Q: What are the starting sequences?

A: The target is a FecR C-terminal domain-containing protein from Bacteroidota, possibly a single domain of it: MPEPMALPTGQPQTLVFDHTPVVAVFKKLEAAYGIVINYDVDLLTGCELTAEFGSESLFEKLDLICRATESHYEVIDAQIVIYSKGCR

The binder is a nanobody, numbered sequentially rather than by an antibody scheme: QVQLQESGGGLVQAGGSLRLSCAASGSSIINLIAGWYRQAPGKQREFVAISYLSMKVYAGSVKGRFTISRDNAKNTVYLQMNSLEPEDTAVYYCNVLRGGVDYWGQGTQVTVSA

Predicted structure:
Amino acid sequence: MPEPMALPTGQPQTLVFDHTPVVAVFKKLEAAYGIVINYDVDLLTGCELTAEFGSESLFEKLDLICRATESHYEVIDAQIVIYSKGCR
Amino acid sequence: QVQLQESGGGLVQAGGSLRLSCAASGSSIINLIAGWYRQAPGKQREFVAISYLSMKVYAGSVKGRFTISRDNAKNTVYLQMNSLEPEDTAVYYCNVLRGGVDYWGQGTQVTVSA
Repeated sequence: MPEPMALPTGQPQTLVFDHTPVVAVFKKLEAAYGIVINYDVDLLTGCELTAEFGSESLFEKLDLICRATESHYEVIDAQIVIYSKGCR
Repeated sequence: QVQLQESGGGLVQAGGSLRLSCAASGSSIINLIAGWYRQAPGKQREFVAISYLSMKVYAGSVKGRFTISRDNAKNTVYLQMNSLEPEDTAVYYCNVLRGGVDYWGQGTQVTVSA
């Protein structure tokens, strides 16, 4: 089981990813923000992200991630649902 | 409406550098997703780098060689391209996403010779 990301209290939250599977990026966001993100793991297999995020809001981060992965999200029943074409 | 003008392309030898500029007009891009895509002949347009607020995302093939940046006072997005390889040869397009609509420049040719 991958370790959850630990964020220092009282410091800017900086998230750095290098060829990171997007599923792992979403898991880190879930842990950091205390939210549920739903997606089709099989469609996102092979999607990777190389990025640096700072103090932007969760939704600003999601906007960028979804742009980079040709995806979109909706908020449904207090959960975030990711729709994607998938990566190879 | 957003109008985009790319500049800075050209012919360069492998290992060289170029800096692309994209000047935007018609709307401020400070709070918009903006970035660079490229298209080689016979291939689909592919993502290179995008910037949003302080965030940056790169295609894996260009990380460490290319750097995206902004000058908000000039309403301009830059792409610094170092350690260029022949595989980087393409037309590079500036893109801005505003209100769910993509705006594109005319493109600037980058040719990297061996």

Q: Where do they meet?

A: The target offers a helical face (E60, K61, D63, L64, R67, A68), a strand (L49 to F53) and nearby loop residues, including E56. The binder's CDR2 lies against helix and strand, while CDR3 reaches target R67. All structures and binding changes here are computed, not measured.

Q: Binder L32, in CDR1, has no steady target contact. After L32->D, how well does the nanobody bind?

A: Probably better. Aspartate makes no steady contact either, though neighbouring I33 now touches target L64. The effect may be indirect, through the loop's shape. This variant becomes the parent, the design that new variants are built on and compared with.

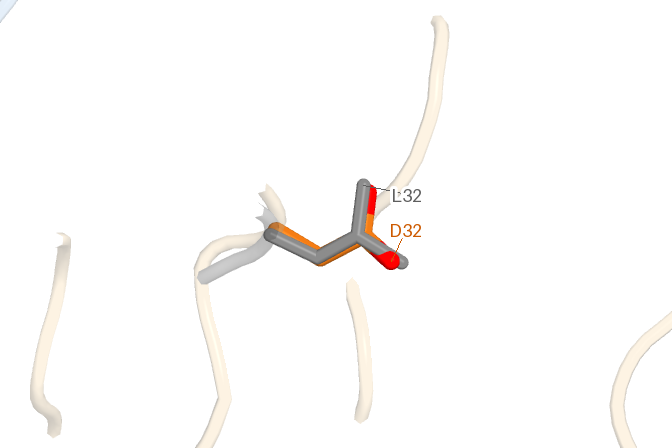
Binder L32->D, with no target residue near enough to draw; close-ups show old side chains gray, new ones orange and target residues blue. Only one of the repeated predictions is pictured each time, with dashes for its possible hydrogen bonds; the discussion ignores those that don't recur across predictions.

Q: Binder R98, in CDR3, also lacks a steady contact. Could R98->K tighten the hold?

A: No, the predicted hold stays similar. Lysine keeps the charge and likewise stays clear of the target. The parent keeps arginine.

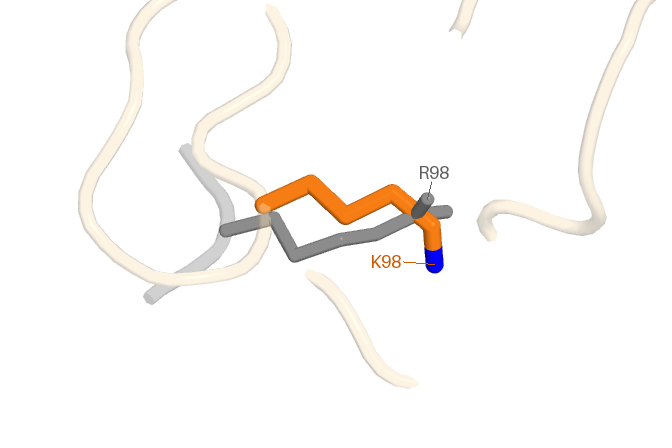
Binder R98->K, with no target residue in range.

Q: Binder Y52, in CDR2, rests against target E60 and L64. Is binding preserved, improved or reduced by Y52->G?

A: Sharply reduced, in the prediction. No reliable bound arrangement emerges. Glycine removes the side chain and may make CDR2 too flexible.

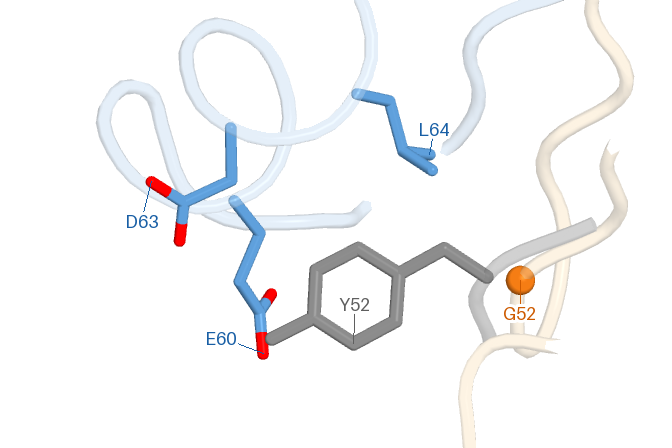
Binder Y52->G beside target E60, D63 and L64.

Q: Binder M55, also in CDR2, nestles among target F53, E56, E60, K61 and L64. What is your estimate for M55->H?

A: It weakens binding greatly, by this estimate, and the complex cannot be placed with confidence. A rigid, polar ring probably cannot follow a pocket that suits flexible, nonpolar methionine.

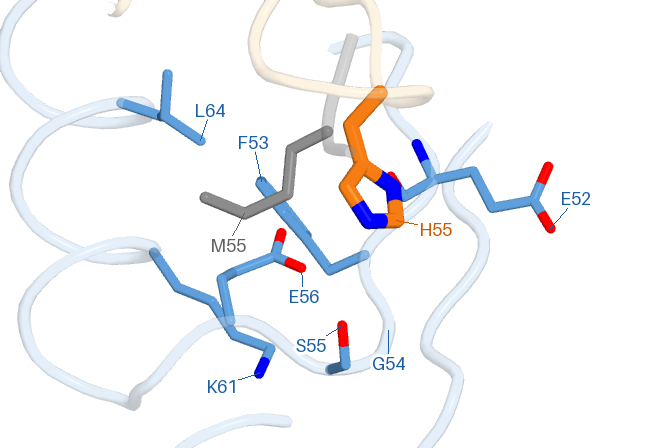
Binder M55->H amid target residues including F53, E56, K61 and L64.

Q: Binder I50, in CDR2, sits against target L64, R67 and A68. Does I50->H leave affinity intact?

A: No, predicted affinity drops steeply. Histidine touches the same residues, so the contacts alone don't explain it. Burying polar atoms against leucine and alanine may be the cost.

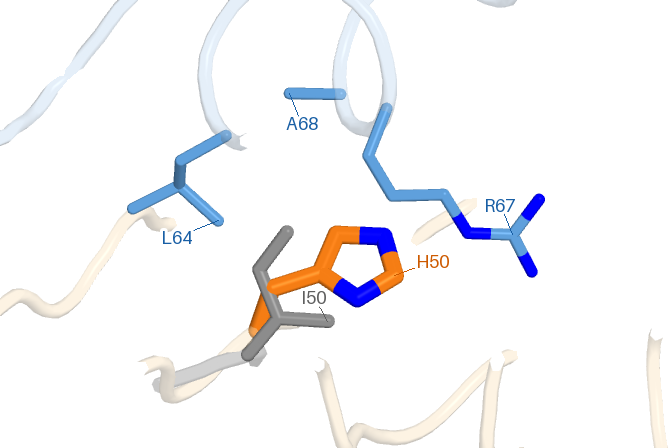
Binder I50->H facing target L64, R67 and A68.

Q: Back at binder Y52, which lies on target E60 and L64, would Y52->K hold more firmly?

A: Yes, more firmly, as modelled. Lysine only grazes target E56, E60, D63 and L64, and binder L53 loses contact with E60, so packing is an unlikely explanation. Positive charge plausibly suits this acidic patch, and lysine restrains the backbone more than glycine. This becomes the parent.

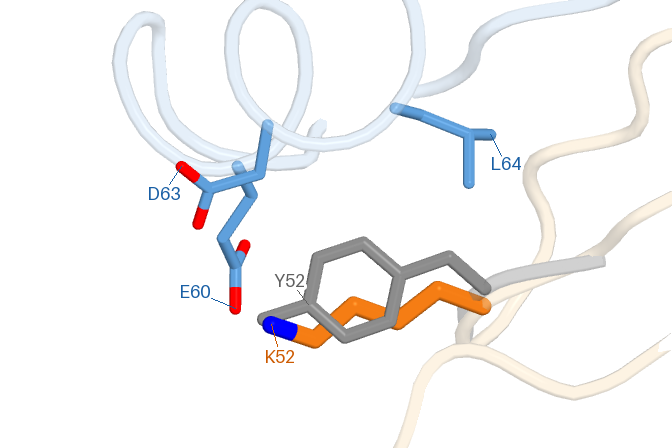
Binder Y52->K near target E60, D63 and L64.

Q: Binder Y58, in CDR2, forms a backbone-to-backbone hydrogen bond with target T50. How does binding fare after Y58->F?

A: Probably about as well as before. The bond survives, as it needs no side-chain hydroxyl. Tyrosine stays.

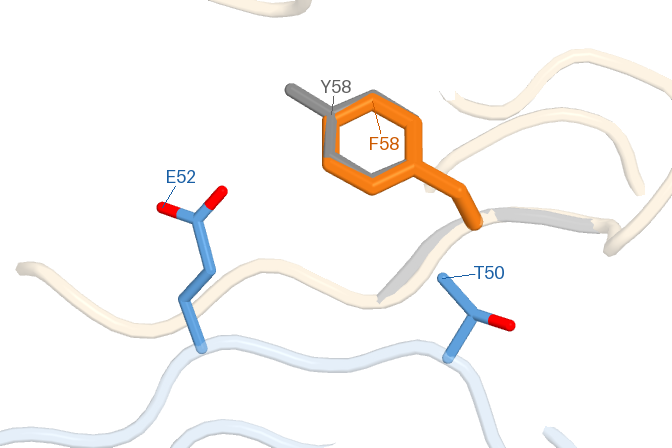
Binder Y58->F alongside target T50 and E52.

Q: Binder I33, in CDR1, now touches target D63, L64 and R67. Could I33->T give a tighter hold?

A: No, a looser one is predicted. Threonine reaches only L64. Binder K63 also loses its contact with target T50 and a salt bridge to target D18, while binder Y58 settles against T50. The smaller, more polar side chain probably covers the helix less well.

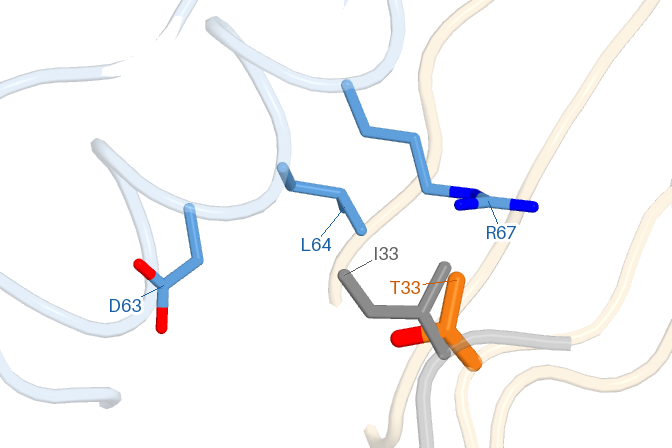
Binder I33->T opposite target D63, L64 and R67.

Q: Binder L53, in CDR2, leans on target E56. What does L53->Y do to binding?

A: The prediction is an improvement. Tyrosine spans target E56 and E60, and binder K52 gains a salt bridge to E60. The broad ring may cover the glutamates' carbon chains and steady that pairing. This variant is the new parent.

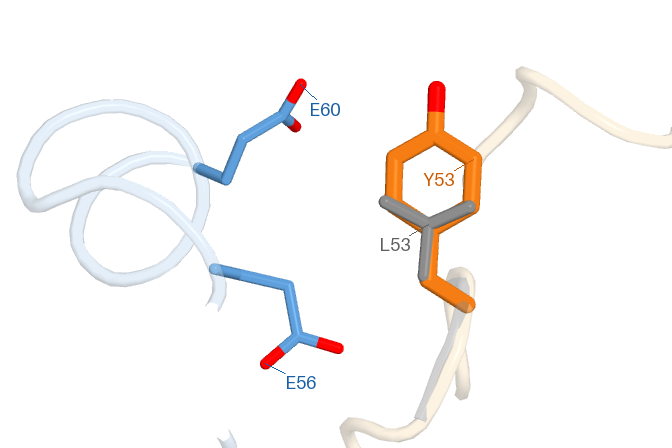
Binder L53->Y by target E56 and E60.

Q: Binder D102, in CDR3, forms a salt bridge with target R67. Would you expect D102->N to strengthen, weaken or preserve binding?

A: To preserve it, by this estimate. Asparagine hydrogen-bonds to R67 instead, suggesting that a neutral polar partner suffices. The parent keeps aspartate.

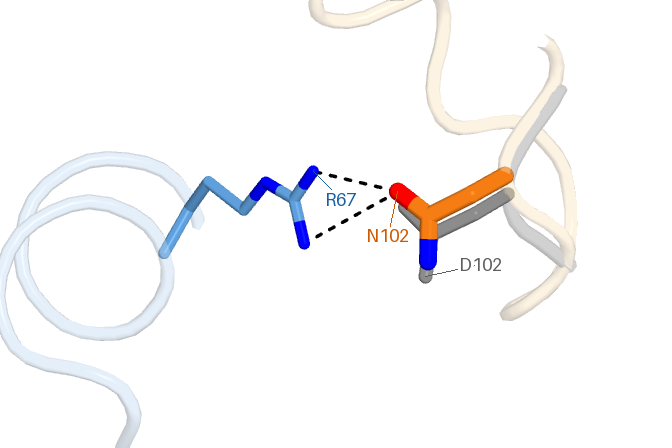
Binder D102->N next to target R67.

Q: Binder N95, in CDR3, hydrogen-bonds to that same arginine. Is affinity intact after N95->Y?

A: No, computed affinity falls. Tyrosine still hydrogen-bonds to R67 and adds packing against it, but binder V57 loses touch with target L49. The bulkier ring may shift how the nanobody sits.

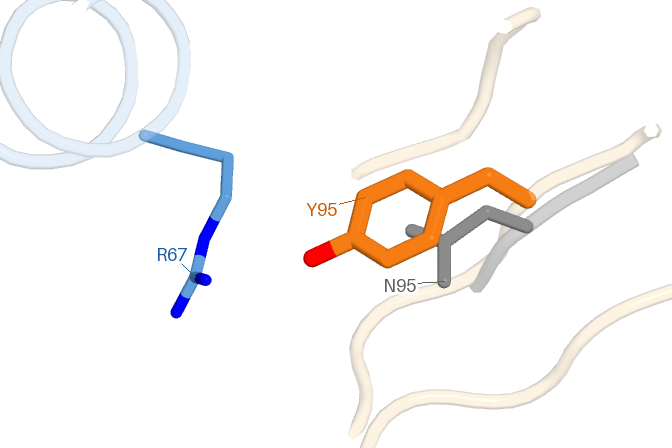
Binder N95->Y next to target R67.

Q: Binder V57, in CDR2, contacts target L49, A51, F53, L64 and A68. Would V57->Q grip more firmly?

A: No, less firmly, according to the model. Glutamine keeps L49, A51 and A68 but loses F53 and L64. Its polar amide seems ill suited to this hydrophobic groove between strand and helix.

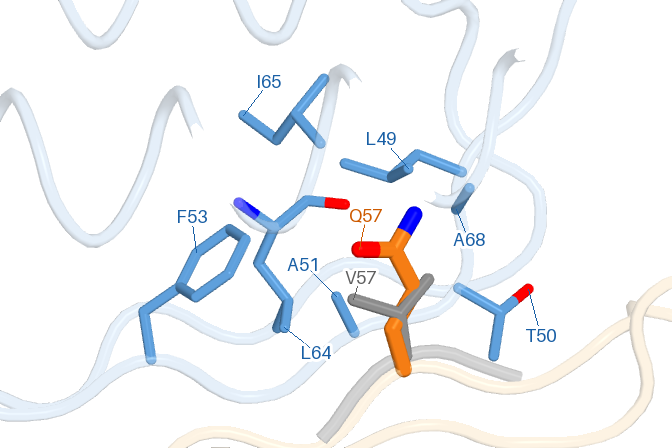
Binder V57->Q among target residues including L49, A51, F53, L64 and A68.

Q: Binder Y53 covers target E56 and E60. How well does the nanobody bind after Y53->V?

A: Probably far less well. Valine scarcely reaches E56, and binder K52 loses its salt bridge to E60. The short, branched side chain apparently cannot span the glutamates.

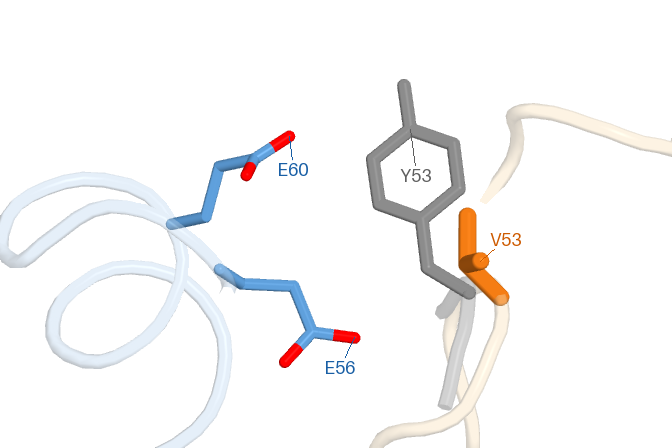
Binder Y53->V by target E56 and E60.

Q: Binder Y58 still pairs with target T50 through the backbone. Could Y58->F tighten the hold in the current parent?

A: No, the predicted hold again stays similar. The backbone bond persists, and the hydroxyl seems dispensable here too. The parent is unchanged.

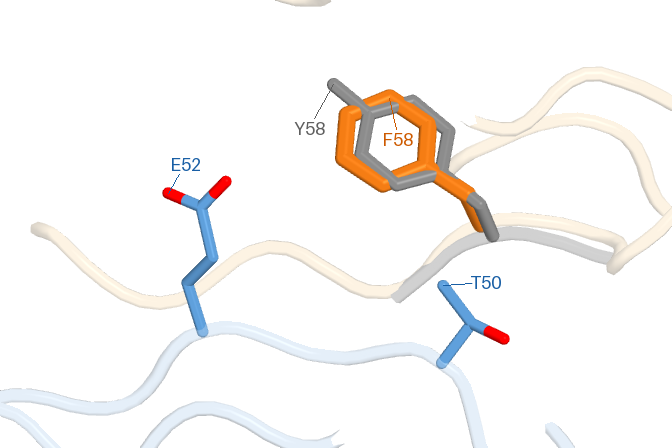
Binder Y58->F, in the updated parent, alongside target T50 and E52.

Q: Where binder Y53 lies across target E56 and E60, does Y53->N preserve, improve or reduce binding?

A: It reduces predicted binding. Asparagine touches E56 but not E60. Like leucine and valine in this parent series, it seems to lack tyrosine's reach.

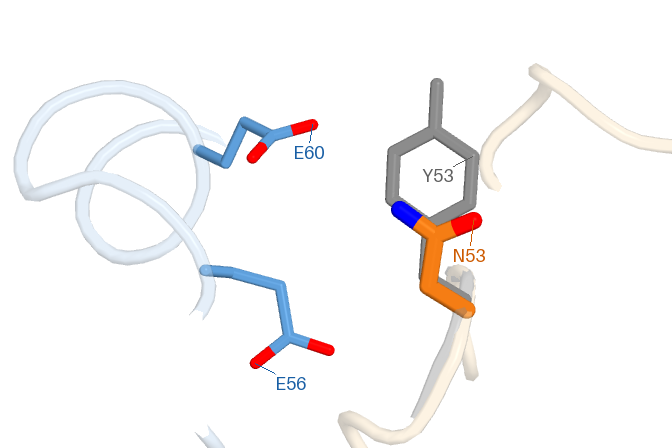
Binder Y53->N by target E56 and E60.

Q: Binder I33 rests on target D63, L64 and R67. What is your best estimate for I33->R?

A: Much weaker binding, by this estimate. Arginine touches D63 and L64 but not R67. Binder I50 and V57 both lose target A68, and binder Y58 replaces K63 against target T50. A long cation near R67 may repel it and disturb the packing; as with threonine, a compact hydrophobic surface is lost.

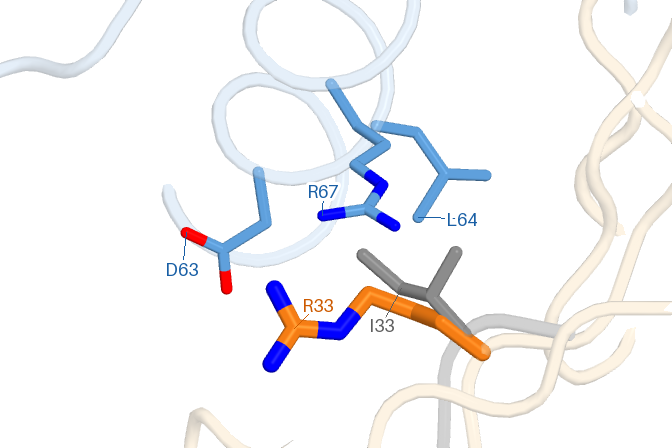
Binder I33->R opposite target D63, L64 and R67.

Q: Which design comes out best overall?

A: The one carrying L32->D + Y52->K + L53->Y. It has a confidently modelled interface and is predicted to bind far better than the start: QVQLQESGGGLVQAGGSLRLSCAASGSSIINDIAGWYRQAPGKQREFVAISKYSMKVYAGSVKGRFTISRDNAKNTVYLQMNSLEPEDTAVYYCNVLRGGVDYWGQGTQVTVSA

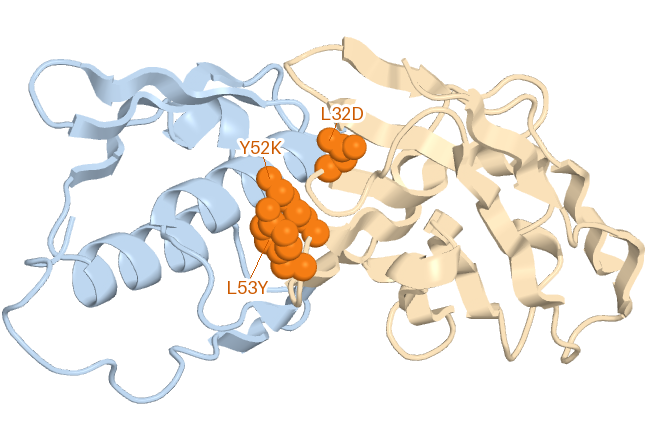
The final complex, with target pale blue, binder pale orange and substituted side chains as orange spheres.

Q: What does this target want from a binder?

A: The predictions favor nonpolar side chains at binder I33, I50, M55 and V57, gathered around target L64. Beside target E56 and E60, they favor a positive charge at binder 52 and a large aromatic ring at 53. Aspartate at 32 is also favored, for unclear reasons.

Binder K56 and Y58 pair with the target strand through their backbones, and either tyrosine or phenylalanine serves at 58. Binder S54 hydrogen-bonds to target E56, and binder Y37, N95 and D102 supply polar partners for target R67, with the charge at 102 apparently optional.

The predictions argue against polar or charged substitutions in the hydrophobic cluster, glycine at 52, small side chains at 53 and a bulky ring at 95.